Biochemist: How does a nanobody grip a surface that mixes greasy side chains with charged ones? Covering the first sheds water favorably, but burying the second without a partner is costly.

Structural biologist: That is the problem on this largely helical site of a thioredoxin family protein from Streptomyces. Every structure and outcome here comes from computation, not from measurement at the bench.

Biochemist: The target sequence is: MGTTDHRHVESLNSPGMIDLTELDTFYAVTQLERLSIWFFDADWCGPCRLVHVRYRNLAEHYGDQVLFYRVAVDDVPEICEALHVQQIPSTFAYRMGEALDWPWPGFSAATTQEDYQGWIDKHL

The starting nanobody is: QVQLQESGGGLVQPGGSLRLSCAASGLTSNAYRMSWYRQAPGKERELVATTYPGFPLTQYADSVKGRFTISRDNAKNTVSLQMNSLKPEDTAVYYCNLKEFLDYSSYEYWGQGTQVTVSS

Predicted starting complex, target first:
């Protein structure tokens, strides 16, 4: 006997980054046709602060066209193990269940907003 | 409609092993996950283990880590739970559970349950 459950769609339309809290959400969102960007950080990670600002700016620019998630590595270690996250900051991109080659996994001072947008626009 | 067929329950002595199996049919999406839950008499149903197809994510309840192993046969949409070093406190009805993800919705399905009894 089946039941129906709906994910709350307001979080998918919010500007800025969304904090991941459940593994089902990670799996479900990565299966969507909508591009999702997954930023792995921790509160104790200094370089992560600048990368976070960059992705928040992208989230504001793209609105609901692209989903930006923050994954606190201390909260969901199972995902870190599965993706072989060995350092932070780290970034992964997904669409339709497939990992995409995000070119800036860590921190780079030289990377511009236009660089990020160029890649994202090709993958929309 | 998704249907779940469980098998493999039974009576076993402490320290023994059982293997549960659950086959899913009627899926309309490639995006789903499968879990085992259990419910002992007078207790709430609790998650035992979860696996996600096409992605190496698994979860286990703390009480079964190191003793139980969830595995999947992707070709047959079948999940198994290998239960080793069984204890009397593992006695419960074990339920197969599937959650299917369709865009912004999810649908949850339950099997009928299979009894596992660990007793001298």

Numbering runs sequentially along each chain, with no antibody scheme, and all swaps are in the nanobody. What happens with p.Leu57Lys and p.Asp103Thr?

Structural biologist: The pair is predicted to destabilize the complex greatly. Leu57 in CDR2 lies against the target's Glu78 and Ala82, while Asp103 in CDR3 grazes its Leu32. The variant has no reliable pose, so the cause is unclear, and the start remains the working design.

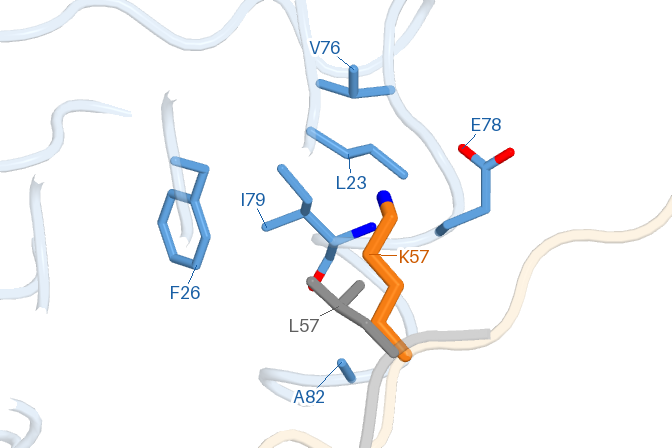
The p.Leu57Lys swap on the earlier pose near target Glu78 and Ala82, with the old side chain gray, the new orange and target residues blue. Only one of the repeated predictions is pictured each time, with dashes for its possible hydrogen bonds; a bond that most other predictions lack is treated as absent in the text.

Biochemist: What about p.Lys99Asn with p.Tyr109Ile?

Structural biologist: That variant is far inferior by the score. In CDR3, Lys99 forms a salt bridge with the target's Asp24, and Tyr109 touches its Gly2. No credible pose emerges. Neutral asparagine cannot replace the charge pairing, a plausible but unisolated cause.

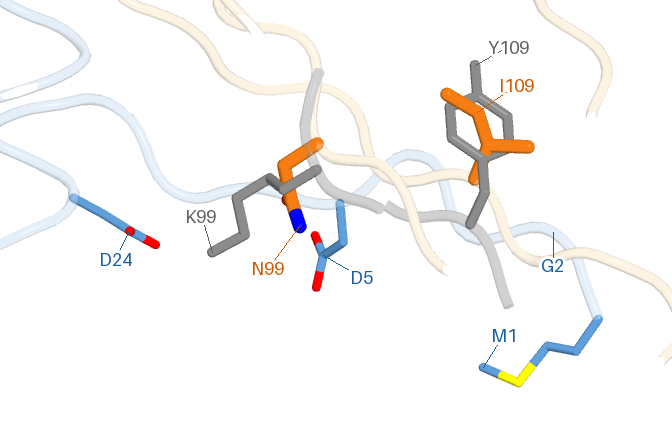
The p.Tyr109Ile and p.Lys99Asn swaps, with target Gly2 and Asp24.

Biochemist: And p.Tyr32Asn with p.Pro53Phe?

Structural biologist: Together they are predicted to stabilize the complex, and both enter the working design. In CDR1, Tyr32 only brushes the target's Tyr27, whereas Asn32 hydrogen-bonds to it through the backbone, as Asn30 now does too. In CDR2, Phe53 keeps proline's backbone bond to Tyr27 but loses its packing. The added bonds may explain the gain.

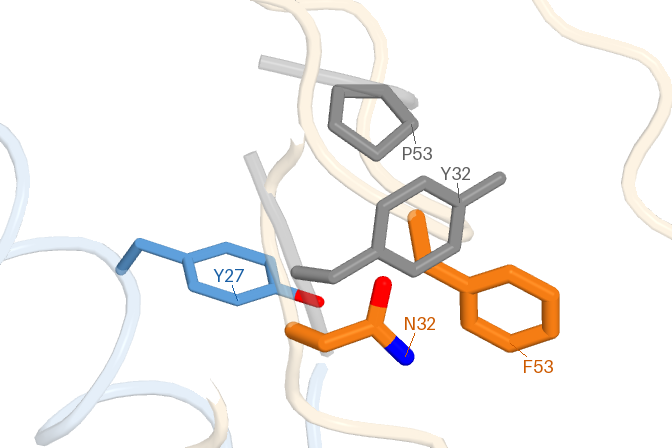
The p.Pro53Phe and p.Tyr32Asn swaps around target Tyr27.

Biochemist: How do p.Tyr104Trp and p.Tyr109Lys fare?

Structural biologist: They are superior by the score, and both are carried forward. Tyr104 in CDR3 has a backbone bond with the target's Val9 and packs against Leu12 and Leu32. Trp104 instead covers Val9, Leu32 and Leu67, a greasy patch that may suit its larger ring. Tyr109, by now touching target Thr4, becomes a lysine without steady contact. Neither swap can be credited alone.

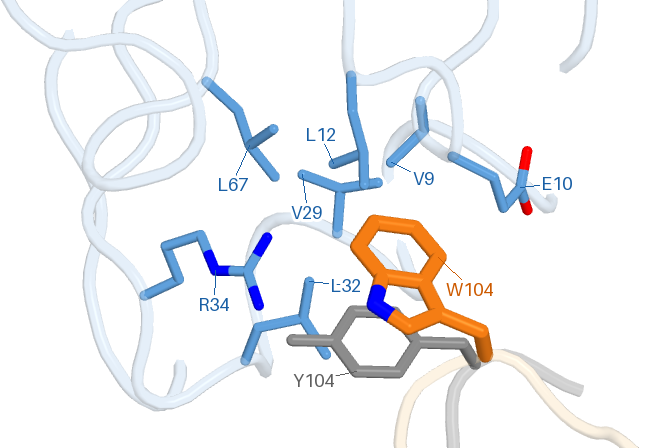
The p.Tyr104Trp swap among target Val9, Leu12, Leu32 and Leu67.

Biochemist: Take p.Phe53Leu and p.Asp103Gly.

Structural biologist: They are predicted to destabilize the complex severely, leaving no dependable pose. Phe53 contributes just its backbone bond to target Tyr27, and Asp103 hardly reaches target Leu32. Those contacts don't explain it, though glycine might loosen CDR3.

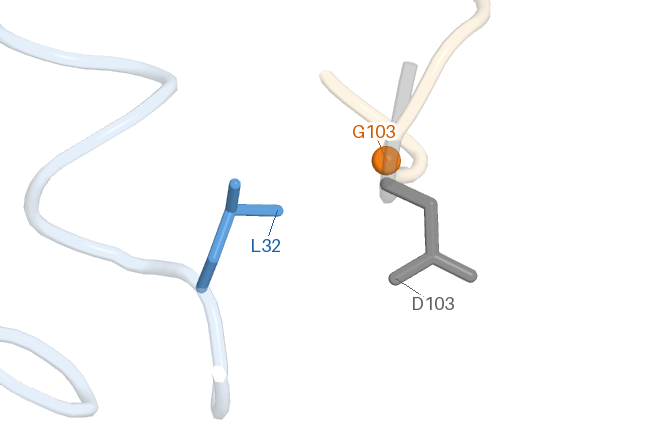
The p.Asp103Gly swap on the earlier pose, beside target Leu32.

Biochemist: What of p.Tyr52Phe with p.Leu57Trp?

Structural biologist: The result is much inferior by the score. Tyr52 in CDR2 packs against the target's Leu23, Asp24 and Tyr27, hydrogen-bonding to both the side chain and backbone of Asp24. Phenylalanine lacks the hydroxyl and loses Asp24 altogether. Leu57, now on target Leu23, Glu78 and Ile79, becomes a tryptophan on Phe26, Tyr27 and Leu83. It seems to crowd the nanobody's Phe55, which loses target Phe26 and Tyr94.

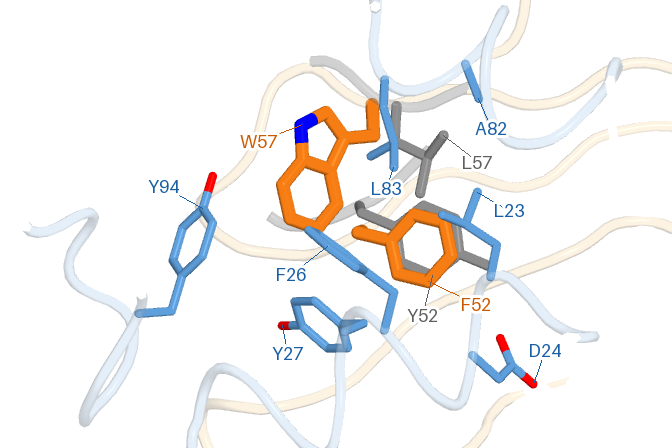
The p.Leu57Trp and p.Tyr52Phe swaps, with target Asp24, Phe26, Tyr27 and Leu83.

Biochemist: Suppose the trial is p.Phe53Ser with p.Phe101Asp.

Structural biologist: That is predicted to destabilize the complex sharply. Phe53 has its backbone bond to target Tyr27, and Phe101 in CDR3 covers the target's Asp24, Tyr27 and Ala28. The variant cannot be placed with confidence. Aspartate would remove that cover and could repel Asp24.

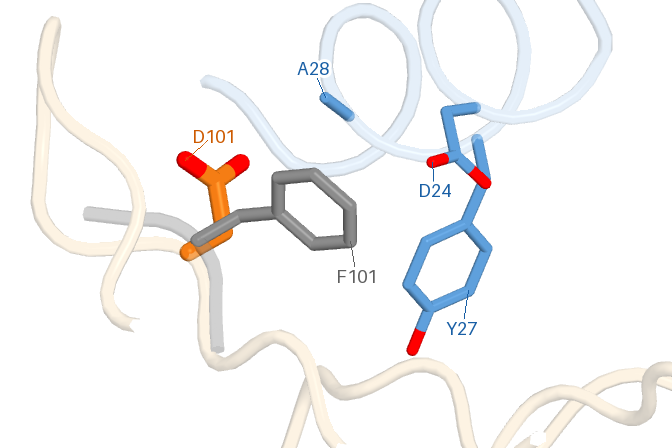
The p.Phe101Asp swap on the earlier pose, facing target Asp24, Tyr27 and Ala28.

Biochemist: And p.Asn30Gln with p.Thr58Asn?

Structural biologist: These are inferior by the score. Gln30 keeps the backbone bond to target Tyr27. In CDR2, Thr58 skims target Glu78, while Asn58 has no lasting contact. Neighboring Leu57 also loses the target's Glu78 and Ile79, suggesting an unhelpful shift of the loop.

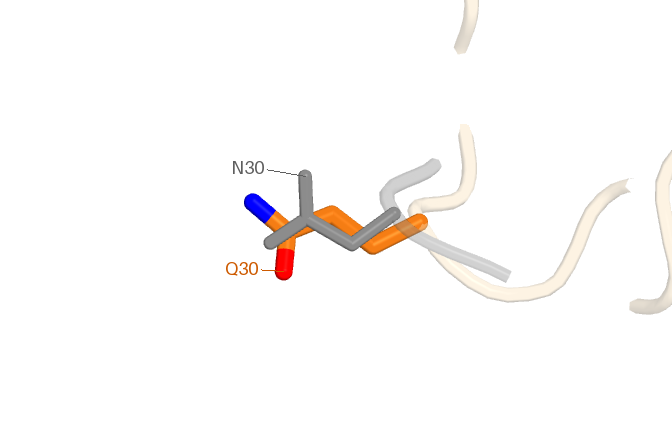
The p.Asn30Gln swap, with no target residue close enough to draw.

Biochemist: What do p.Phe53Ser and p.Leu57Ala do together?

Structural biologist: They are predicted to destabilize the complex. Ser53 preserves the backbone bond to target Tyr27, which the nanobody's Ala31 now touches. But short Ala57 reaches only target Leu23, giving up Glu78 and Ile79, and Phe55 loses target Tyr94. Thinner packing is the likely cost. Since a pose survives with Ser53, Asp101 looks more suspect in the earlier pairing.

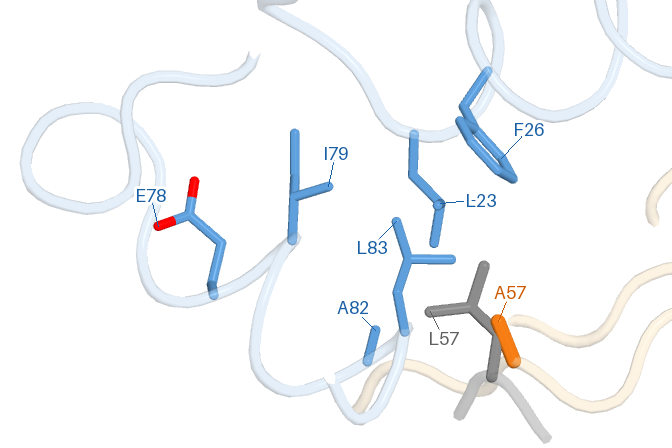
The p.Leu57Ala swap near target Leu23, Glu78 and Ile79.

Biochemist: How about p.Arg33Pro and p.Tyr52Ala?

Structural biologist: By the score they are far inferior, and no trustworthy pose remains. Arg33 in CDR1 forms a salt bridge with the target's Asp24, and Tyr52 hydrogen-bonds to it. Neither replacement offers a polar side chain, so that acid presumably loses both partners.

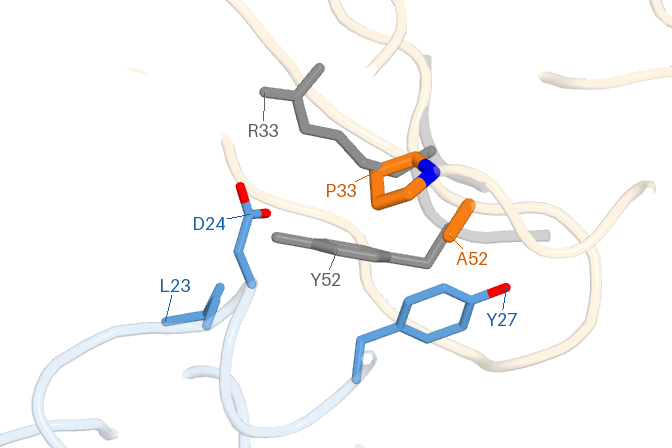
The p.Tyr52Ala and p.Arg33Pro swaps on the earlier pose, with target Leu23, Asp24 and Tyr27.

Biochemist: Consider p.Pro56Thr with p.Leu57Gln.

Structural biologist: This CDR2 pair is predicted to destabilize the complex substantially. Pro56's faint touch on target Ala82 disappears. Gln57 leaves leucine's patch for the target's Ala82 and His84, hydrogen-bonding to the former's backbone and to the latter, while Phe55 loses target Tyr94. The new bonds apparently cannot repay the lost packing, and losing proline's rigidity may also matter.

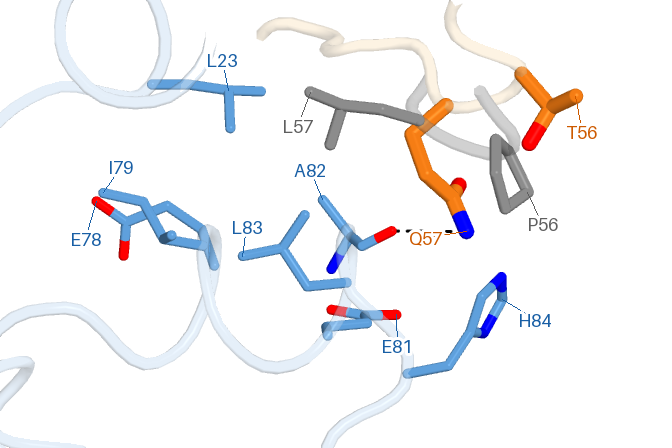
The p.Leu57Gln and p.Pro56Thr swaps near target Ala82 and His84.

Biochemist: What follows from p.Arg33Met and p.Tyr52Asp?

Structural biologist: A design greatly inferior by the score, with no convincing pose. Methionine cannot reproduce arginine's salt bridge to target Asp24, and aspartate replaces a hydrogen-bonding ring with a like charge beside that acid. Either could be responsible.

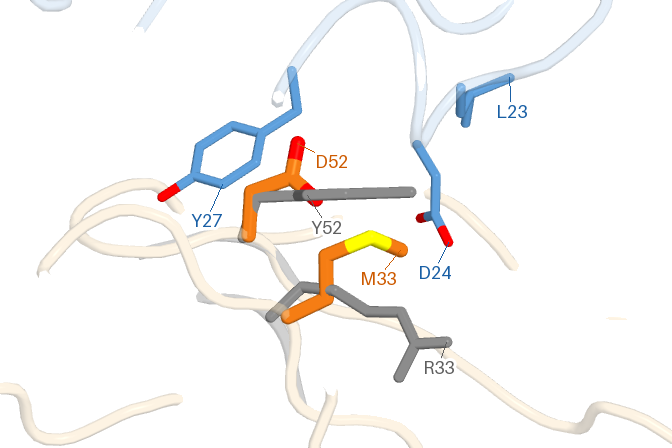
The p.Tyr52Asp and p.Arg33Met swaps on the earlier pose, around target Asp24.

Biochemist: And p.Phe53Arg with p.Trp104Tyr?

Structural biologist: They are about level by the score, so the working design stays. Arg53 retains the backbone bond to target Tyr27. Tyr104 keeps the target's Val9 and trades Leu32 and Leu67 for Leu12, while the nanobody's Asp103 settles against Leu32. Either aromatic seems workable at 104, which cautions against crediting tryptophan for the earlier gain.

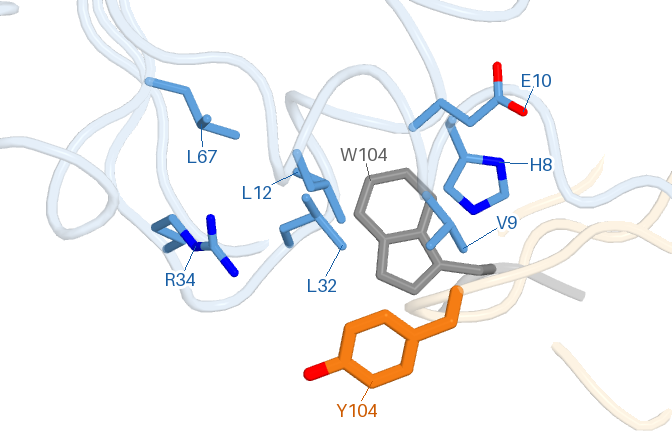
The p.Trp104Tyr swap among target Val9, Leu12, Leu32 and Leu67.

Biochemist: Where do p.Tyr52Ile and p.Phe53Trp lead?

Structural biologist: They are predicted to destabilize the complex heavily, and the pose becomes uncertain. Isoleucine lacks both the ring and the hydroxyl that Tyr52 presents to target Asp24. Tryptophan adds bulk where Phe53 uses only its backbone to hold target Tyr27, so it may contribute too.

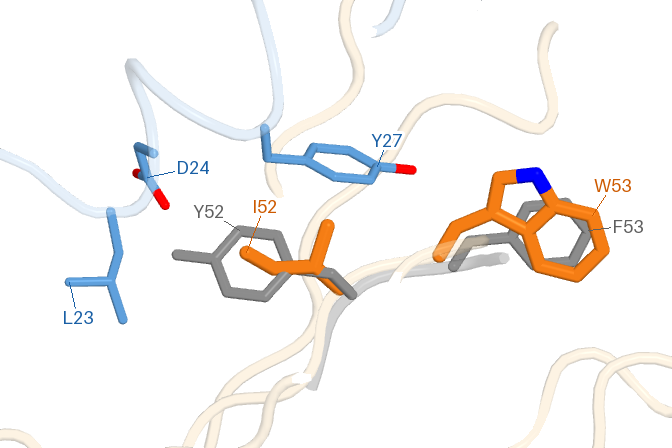
The p.Tyr52Ile and p.Phe53Trp swaps on the earlier pose, with target Leu23, Asp24 and Tyr27.

Biochemist: What about p.Tyr52Arg and p.Trp104Gln?

Structural biologist: These are far inferior by the score, without a reliable pose. Arginine could in principle pair with target Asp24, but Arg33 and Lys99 already do, and Tyr52's ring is lost. Polar glutamine probably also covers the target's Val9, Leu32 and Leu67 less well than tryptophan.

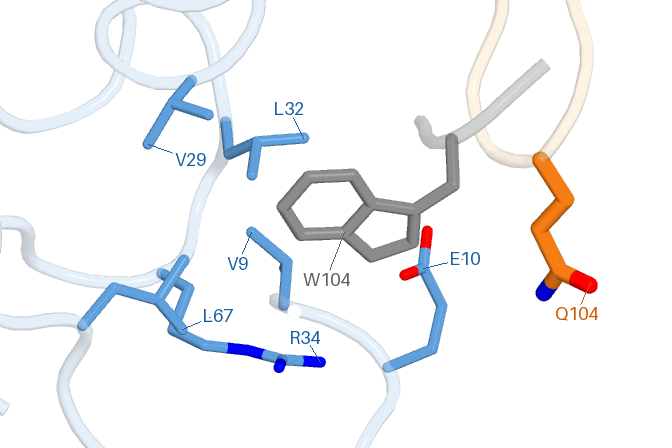
The p.Trp104Gln swap on the earlier pose, near target Val9, Leu32 and Leu67.

Biochemist: How does p.Tyr52Phe do alongside p.Phe53Val?

Structural biologist: The pair is predicted to destabilize the complex. Val53 keeps the backbone bond to target Tyr27, and the nanobody's Tyr107 picks up target Thr3. Phe52 still packs against the target's Leu23 and Tyr27 but again loses Asp24, pointing to the hydroxyl. The drop is smaller than with Trp57, suggesting that tryptophan carries its own cost.

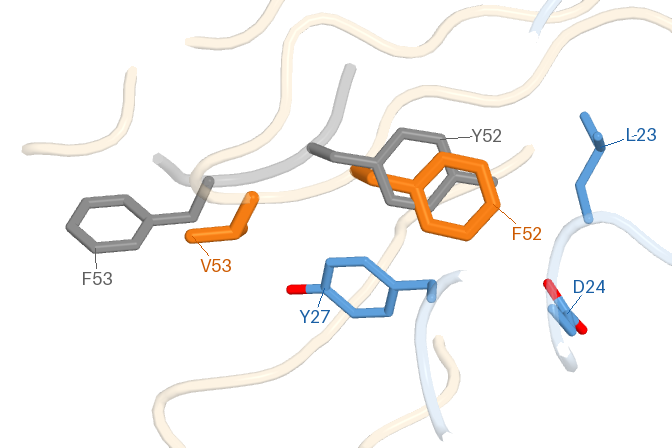
The p.Tyr52Phe and p.Phe53Val swaps, with target Leu23, Asp24 and Tyr27.

Biochemist: And p.Tyr52Ala with p.Asp103Gly?

Structural biologist: That combination is much inferior by the score and yields no credible pose. Alanine would forfeit most of Tyr52's packing and its hydroxyl bonding to target Asp24. Asp103 merely grazes target Leu32, yet each pair that replaces it loses the pose, so it may help shape CDR3.

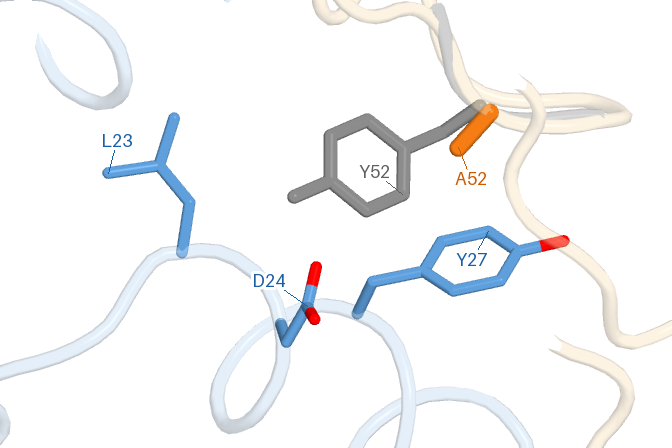
The p.Tyr52Ala swap on the earlier pose, facing target Leu23, Asp24 and Tyr27.

Biochemist: What happens with p.Thr58Arg and p.Lys99His?

Structural biologist: They are predicted to destabilize the complex. Arg58 loses threonine's light touch on target Glu78. Histidine, shorter than lysine and mostly neutral, scarcely reaches target Asp24, so that salt bridge goes. Arg33 now packs against Asp24, but Tyr52 loses its bond to that residue's backbone and its contact with target Leu23. The network around the acid appears interdependent.

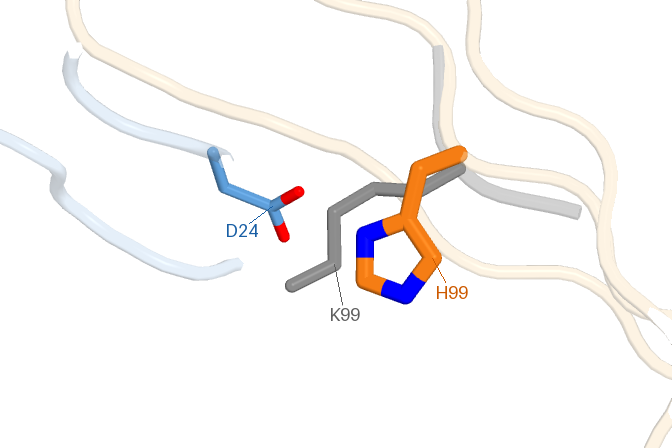
The p.Lys99His swap beside target Asp24.

Biochemist: Which design comes out best overall?

Structural biologist: The working design, carrying p.Tyr32Asn, p.Pro53Phe, p.Tyr104Trp and p.Tyr109Lys. It is far superior to the start by the score, although its predicted interface is only moderately confident and real binding is unknown.

Its sequence is: QVQLQESGGGLVQPGGSLRLSCAASGLTSNANRMSWYRQAPGKERELVATTYFGFPLTQYADSVKGRFTISRDNAKNTVSLQMNSLKPEDTAVYYCNLKEFLDWSSYEKWGQGTQVTVSS

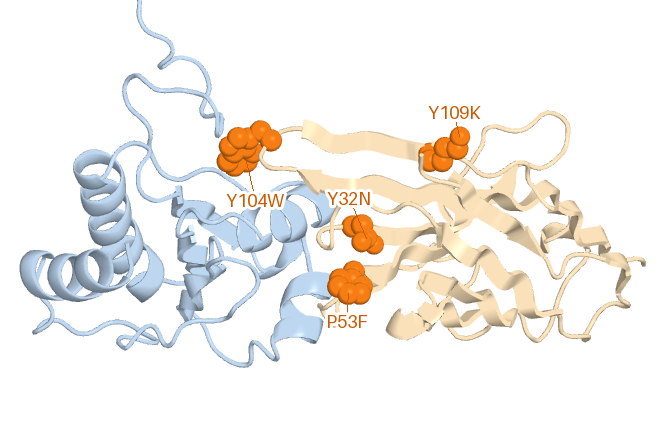
The whole final complex, with the target pale blue, the nanobody pale orange and side chains that differ from the start as orange spheres.

Biochemist: So what does this target want from a binder?

Structural biologist: The predictions favor surrounding the target's Asp24 with positive charges from Arg33 and Lys99, the hydroxyl of Tyr52 and the ring of Phe101. The target's Tyr27 takes backbone hydrogen bonds from nanobody positions 30, 32 and 53, with the side chain at 53 seemingly less critical.

Around that core, they favor hydrophobic cover: Phe55 on the target's Phe26, Tyr27, Leu83 and Tyr94, a medium-sized leucine at 57 on its Leu23, Glu78 and Ile79, and an aromatic at 104 near its Val9.

With the caveat that every swap comes paired, they argue against replacing Tyr52 or Asp103, removing the positive charges or adding acids near the target's Asp24, and making position 57 tiny, bulky or polar.